The binder covers a basic, aromatic patch on the archaeal large ribosomal subunit protein eL31, from the TACK group. The patch centres on a short helix and the loop that follows it, where tyrosines and a tryptophan lie among arginines and lysines. The binder is a 64-residue miniprotein that meets this surface with two helices and an N-terminal loop.

Target sequence: MEERLLVIPLKRAYYYTRWRRVEKAVKLLKEKVAKHMKAKEVKLSTAVNEALWSRGAQKPPRRLEVKAVKDEDGVVWVRLQSEETS

Starting binder: HEDDLSLDEIIEMFLENVQVLARNLRRAIREGSLRGIREVRDDARRIWNIHVDLLRDWIRDNFQ

Backbone model:
């Protein structure tokens, strides 16, 4: 299985209206991870989703440090890098 | 820049933003919400400034 540690910039989400920012941040994260990993599909852990919404619906983080793990089906699971410090 | 935006991407993003602004403006007017109208105005000004900066940068990169 292929895995990578990535830092994904999300500031482009802020080019959108306030009502669409977190939605665009989710889409942007998936798009950039899919490009980096050549993924068929990208899924986000609960922790990643919580990080995207942690400062409210209009203030996604401007970057996110993640670990992306690609399985044999071409599906990539995205977790926070901080999730693995336990 | 990790990814440069093409001119088409800048325009498409602007058009999407305008559609959302118009929808929220219609809703604010329908609800009689002066606060809602001001919020749309403020966000429209921000969106305009962002897209002017994006277009200026695109022109600089492609004509100079």
């Amino acid at each position: 299985m292929e895995e990578r540690l990535l830092v994904i910039p999300l500031k482009r989400a802020y080019y959108y209206t306030r009502w669409r920012r977190v939605e665009k941040a989710v889409k942007l994260l998936k798009e950039k991870v899919a490009k980096h990993m050549k993924a068929k599909e990208v899924k986000l852990s609960t922790a990643v989703n919580e990080a995207l919404w942690s400062r409210g619906a209009q203030k996604p983080p401007r970057r996110l440090e993640v670990k992306a793990v690609k399985d044999e089906d071409g599906v990539v699971w995205v977790r926070l890098q901080s999730e693995e410090t336990s | 820049h990790e990814d440069d935006l093409s001119l088409d991407e800048i325009i498409e993003m602007f058009l999407e933003n305008v559609q959302v602004l118009a929808r929220n403006l219609r809703r604010a007017i329908r609800e009689g919400s002066l606060r809602g109208i001001r919020e749309v105005r403020d966000d429209a000004r921000r969106i305009w400034n962002i897209h002017v900066d994006l277009l200026r940068d695109w022109i600089r990169d492609n004509f100079q």

All the structures here are computed, and every change in binding is a prediction, with nothing measured at the bench. Each design mutates the incumbent, meaning the best binder so far, and is compared with it. Mutations always refer to the binder.

## Design 1

With Glu2Ala/Ile47Val/Leu54Gln in place, the binder is predicted to underperform the incumbent. Ala2, in the N-terminal loop, gives up the salt bridge to target Lys32. On helix 2, the shorter Val47 keeps target Thr17 but loses Tyr16, and polar Gln54 only grazes Tyr15, where leucine rested. The binder's Val20 also slips off target Thr17. Any of these losses could contribute, and the starting binder stays.

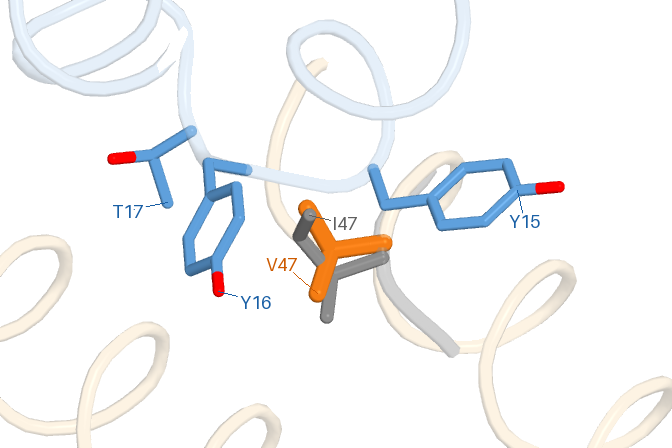
Ile47Val near target Tyr15, Tyr16 and Thr17, with the old side chain gray, the new one orange and target residues blue. Here and below, any dashes link polar atoms that lie close in one sampled model; only those that persist from model to model count as bonds in the text.

## Design 2

Met13Val/His51Met is binding-neutral in the prediction and is not kept. On helix 1, Met13 lies against target Tyr15 and Tyr16, while valine reaches only Tyr16. On helix 2, His51 just brushes target Tyr15, and methionine finds no lasting partner. A smaller hydrophobic residue seems tolerable at 13, at least in this pairing.

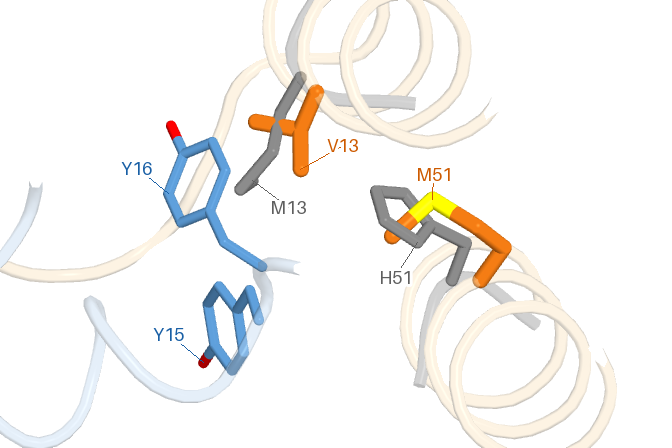
Met13Val/His51Met with target Tyr15 and Tyr16.

## Design 3

Relative to the incumbent, Asn17Lys makes the predicted interaction far weaker. The binder's Asn17, on helix 1, hydrogen-bonds to the backbone of target Tyr15 and Thr17 and nestles against Tyr16 and Thr17. The lysine variant cannot be placed reliably, so its contacts are unknown. A long, positive side chain is probably a poor substitute for a compact amide that can both donate and accept hydrogen bonds.

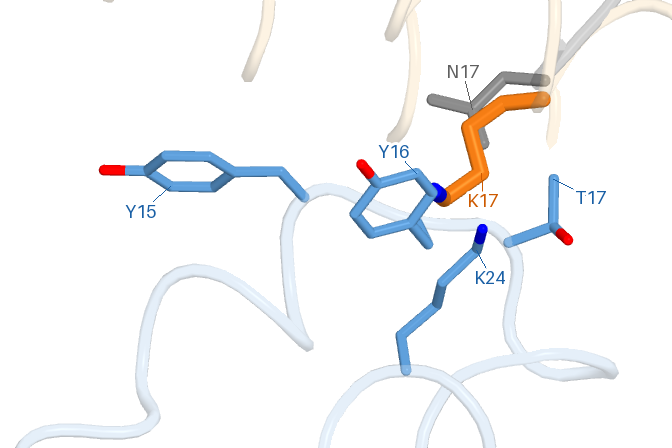
Asn17Lys laid onto the earlier design's pose, with target Tyr15, Tyr16, Thr17 and Lys24.

## Design 4

With Glu2Asp in place, the binder appears to match the incumbent in the model, and Glu2 stays. The shorter acid loses the salt bridge to target Lys32 and merely skims Arg12. That bridge looks dispensable here, perhaps because the loop keeps its negative charge beside a basic surface.

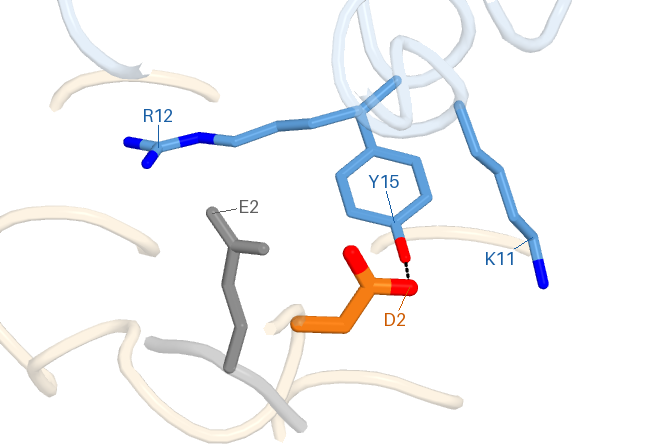
Glu2Asp, with the old binder laid onto the new pose, near target Lys11, Arg12 and Tyr15.

## Design 5

Glu39Arg/Ile47Ala is a large predicted loss for binding, and the complex has no trustworthy arrangement. In the incumbent, Glu39 on helix 2 sits at the fringe of target Arg18 and Trp19, while Ile47 presses against Tyr16 and Thr17. Arginine could repel target Arg18 and alanine could leave a cavity, but the two effects cannot be separated.

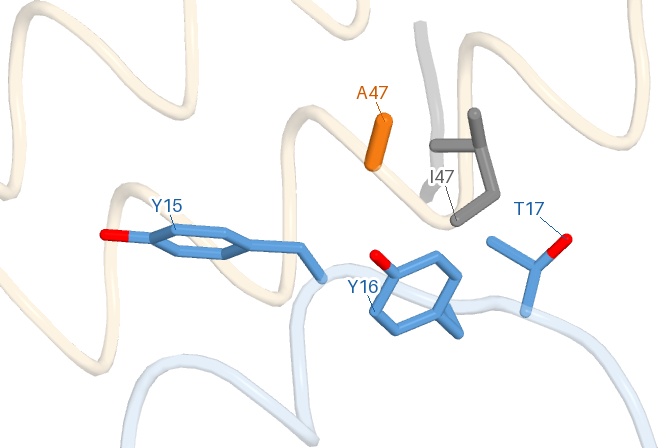
Ile47Ala with target Tyr15, Tyr16 and Thr17.

## Design 6

Glu16Asp leaves the modelled interaction neither stronger nor weaker and is set aside. On helix 1, Glu16 pairs with target Arg20 and Lys24, whereas aspartate pairs with Arg20 alone. Meanwhile the binder's Glu39 picks up a salt bridge to target Arg18, which may compensate.

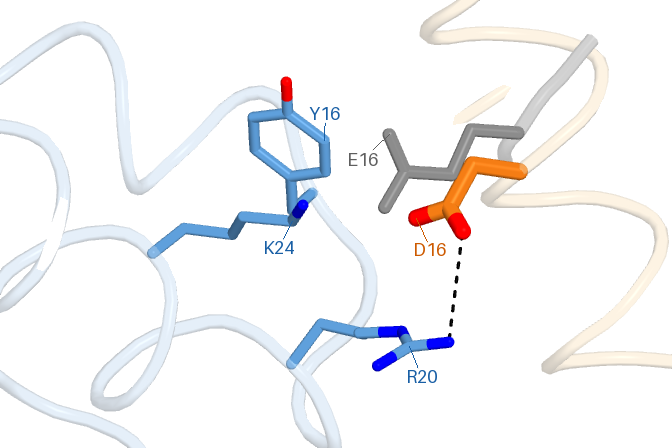
Glu16Asp with target Tyr16, Arg20 and Lys24.

## Design 7

With Asn17His in place, the binder is expected to fall far short of the incumbent. As with lysine, there is no dependable pose to inspect. Histidine can form hydrogen bonds, but its ring is bulkier and presents them differently. Together, the two substitutions suggest that the backbone of target Tyr15 and Thr17 calls for asparagine's particular size and geometry.

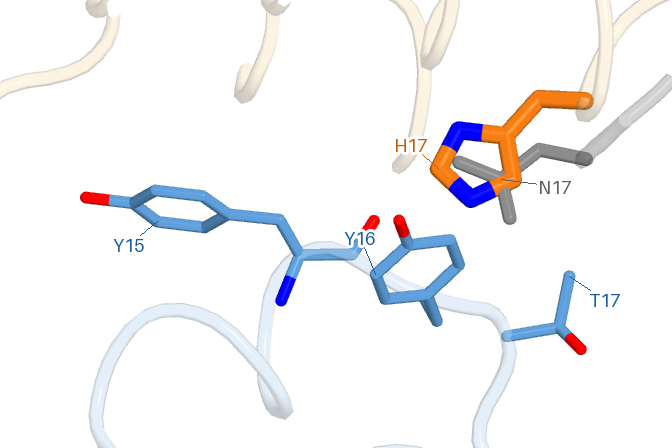
Asn17His with target Tyr15, Tyr16 and Thr17.

## Design 8

Asn24His is a predicted gain for binding and becomes the incumbent. This helix 1 position lies against target Trp19 before and after, so no new partner accounts for the gain. The imidazole plausibly offers the indole a broader aromatic surface than the amide does.

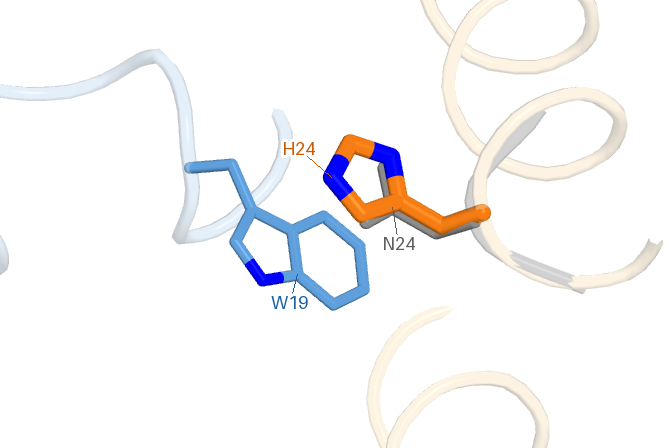
Asn24His beside target Trp19.

## Design 9

Relative to the incumbent, Asp4Pro/Arg23Glu makes the computed interaction stronger, and both mutations are carried forward. Arg23, on helix 1, sits close to the like charge of target Arg20. Glutamate removes that repulsion, though it makes only glancing contact here. In the loop, Asp4 has no regular partner and Pro4 brushes target Arg12, while the binder's Glu2 now settles against target Pro9 and Arg12, forming a salt bridge with the latter. Charge relief and a stiffer loop are both reasonable explanations, and neither is isolated.

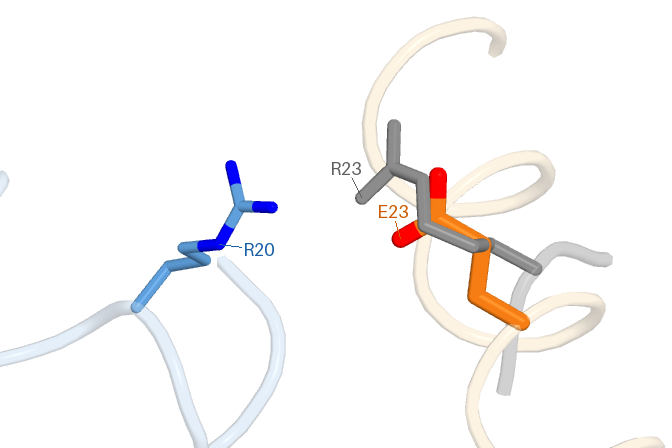
Arg23Glu beside target Arg20.

## Design 10

With Asp43Glu in place, the binder is predicted to match the incumbent, which stays. Either acid at this helix 2 position lies along target Thr17, Arg18 and Trp19 and hydrogen-bonds to the Arg18 backbone. Glutamate keeps the salt bridge to target Arg18 but drops the one to Arg21, at no evident cost.

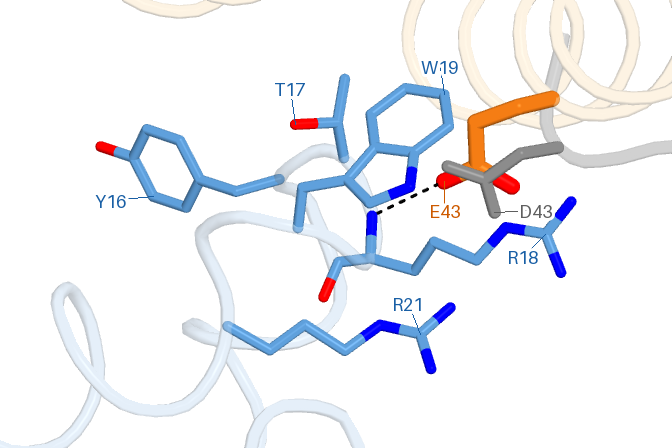
Asp43Glu with target residues Tyr16 through Trp19 and Arg21.

## Design 11

Leu15Arg/Asp43Glu is binding-neutral in the model and is not adopted. Position 15, on helix 1, stays clear of the target as either residue. Glu43 keeps its packing and backbone hydrogen bond, this time pairing with target Arg21 instead of Arg18. The choice of arginine partner seems to matter little.

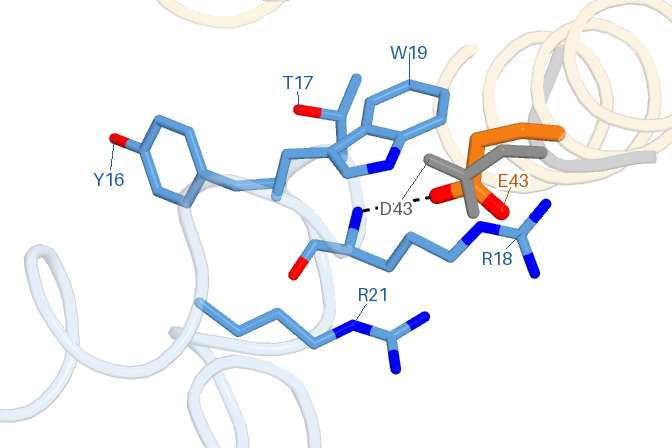
Asp43Glu, in the design with Leu15Arg, near target Thr17, Arg18, Trp19 and Arg21.

## Design 12

Leu54Pro makes the predicted interaction far weaker than the incumbent's. Leucine rests on target Tyr15, and proline loses that contact. The binder's His51 now meets the tyrosine, without rescuing the design. Proline lacks the backbone NH that a helix needs, so distortion of helix 2 may add to the lost packing.

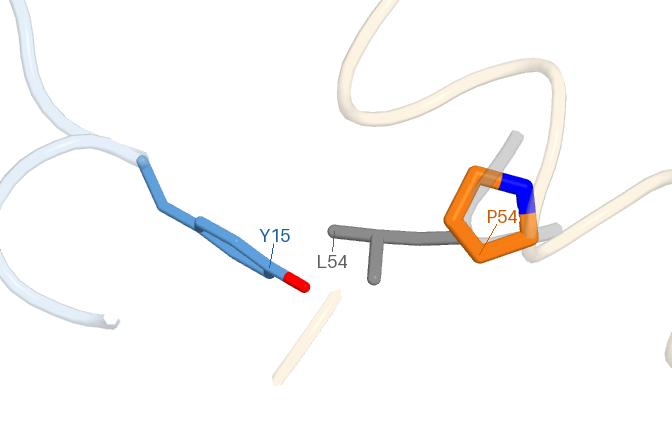
Leu54Pro near target Tyr15.

## Design 13

With Glu2Pro/Arg46Glu/Leu54Trp in place, the modelled binder underperforms the incumbent by a wide margin. Pro2 abandons target Pro9, Arg12 and Lys32, while Trp54 still contacts Tyr15. On helix 2, Arg46 hydrogen-bonds to the backbone of target Tyr14 and Tyr16 despite the nearby positive charge of Arg21. Glutamate trades those bonds for a salt bridge to that arginine. The binder also gains a backbone hydrogen bond from Pro4 to target Arg12, and Ile10 meets target Tyr15. The lost backbone bonds may outweigh the better charge match, but position 46 cannot be blamed alone.

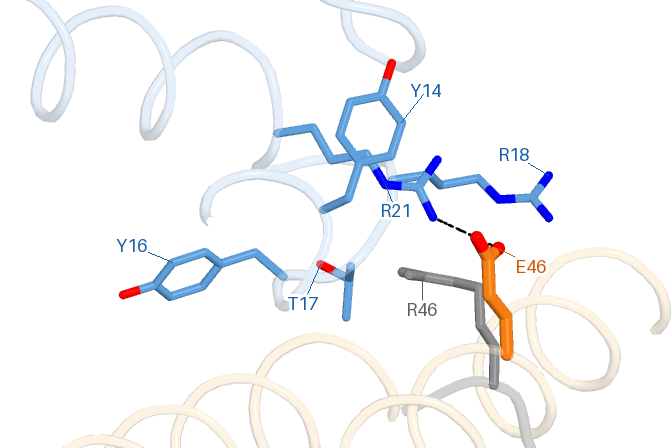
Arg46Glu with target Tyr14, Tyr16, Thr17, Arg18 and Arg21.

## Design 14

Met13Ile/Val40Ile/Ile50Ser is a large loss for predicted binding. Ile13 still meets target Tyr15 and Tyr16, and Ile40 on helix 2 still meets Trp19. Further along that helix, small, polar Ser50 scarcely reaches target Tyr15, which isoleucine covered, and the binder's Glu2 loses its packing against target Arg12. Uncovering the tyrosine is the most visible suspect, although either new isoleucine could also fit poorly.

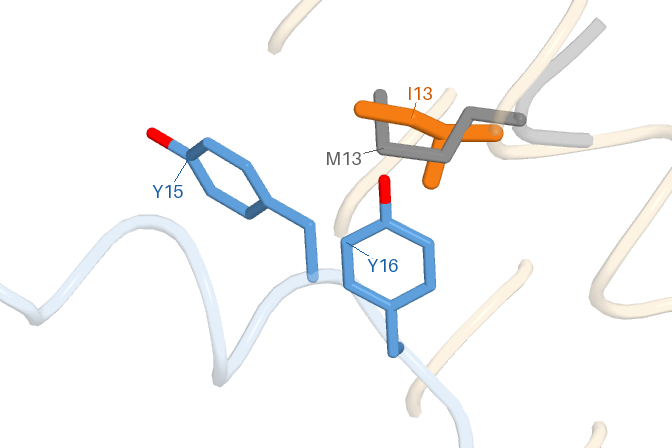
Met13Ile with target Tyr15 and Tyr16.

## Design 15

Relative to the incumbent, Glu16Asp/Asp43Glu/His51Phe makes the computed interaction stronger, and all three are carried forward. Asp16 keeps the salt bridge that Glu16 now makes to target Lys24. Glu43 holds its packing and its bond to the target Arg18 backbone, but pairs with neither Arg18 nor Arg21. Phe51 loses histidine's faint contact with target Tyr15, and the binder's Leu21 newly reaches target Trp19. These contacts do not clearly explain the gain. Each acid swap was neutral alone, which hints at Phe51 or the combination without settling it.

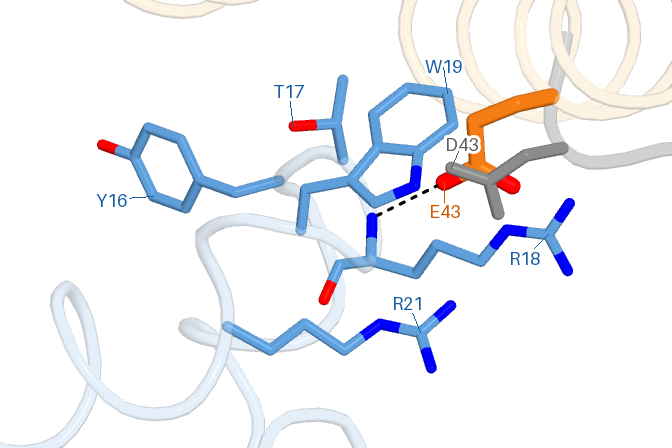
Asp43Glu, in the design with Glu16Asp and His51Phe, near target Thr17, Arg18, Trp19 and Arg21.

## Design 16

With Glu2Trp in place, the binder is expected to underperform the incumbent. Tryptophan still lies against target Pro9 and Lys32, but it leaves Arg12 and cannot make glutamate's salt bridges to Arg12 and Lys32. Bulk apparently does not replace negative charge here, which fits the earlier tolerance of aspartate.

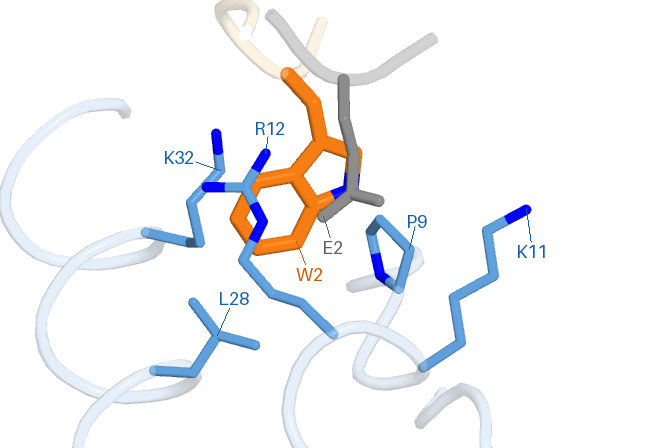
Glu2Trp with target Pro9, Lys11, Arg12, Leu28 and Lys32.

## Design 17

Glu2Gln/Met13Gln is a predicted loss for binding. Gln2 has nearly glutamate's shape but no charge, and it retains only target Pro9, losing Arg12 and Lys32. Gln13 keeps methionine's contacts with target Tyr15 and Tyr16, though with a more polar group. The missing charge agrees with the tryptophan result, but position 13 may share the cost.

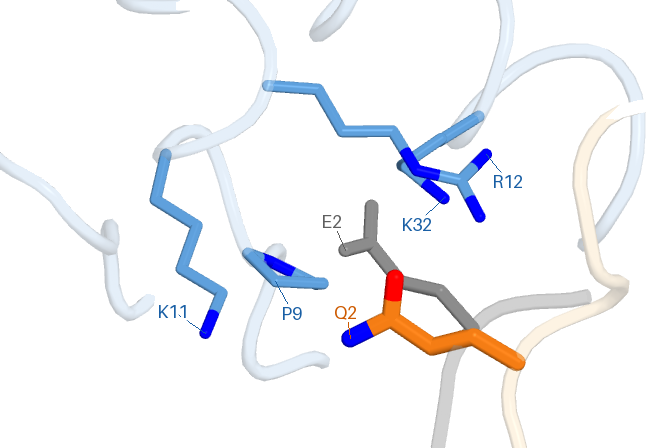
Glu2Gln with target Pro9, Lys11, Arg12 and Lys32.

## What this surface wants

The best binder is design 15, which carries Asp4Pro/Glu16Asp/Arg23Glu/Asn24His/Asp43Glu/His51Phe. It has a confidently modelled interface and is predicted to bind far better than the starting binder.

Final binder: HEDPLSLDEIIEMFLDNVQVLAEHLRRAIREGSLRGIREVRDEARRIWNIFVDLLRDWIRDNFQ

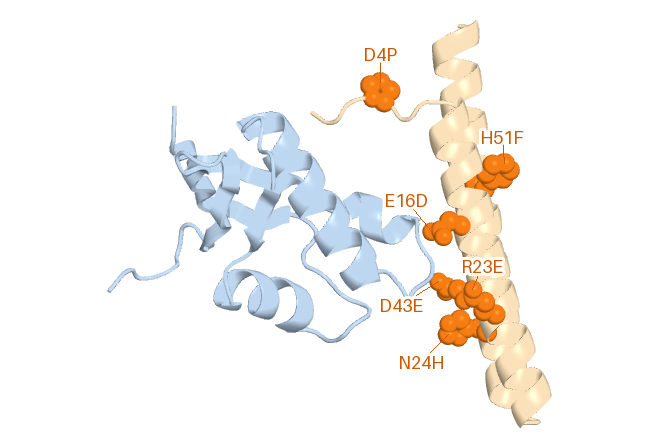
The whole final complex, with the target pale blue, the binder pale orange and the side chains that differ from the start as orange spheres.

The predictions favor a binder that hydrogen-bonds to the target's backbone from Tyr14 to Arg18. Binder Asn17 has the clearest support, joined by Arg46 and either acid at 43. Around these, they favor hydrophobic side chains at binder positions 13, 47, 50 and 54 to cover target Tyr15 and Tyr16, though much of that evidence comes from combined mutations. Target Trp19 is best met by binder His24, with Leu21 alongside.

At the edges, the favored side chains are acidic. In the final model, binder Glu2 pairs with target Arg12 and Lys32, Asp3 with Lys35, Asp16 with Lys24, and Glu23 with Arg20. The predictions argue against larger residues at binder position 17, an uncharged residue at 2 and proline at 54. More tentatively, they also disfavor shrinking 47 or 50, or giving up the backbone hydrogen bonds of Arg46 for a salt bridge.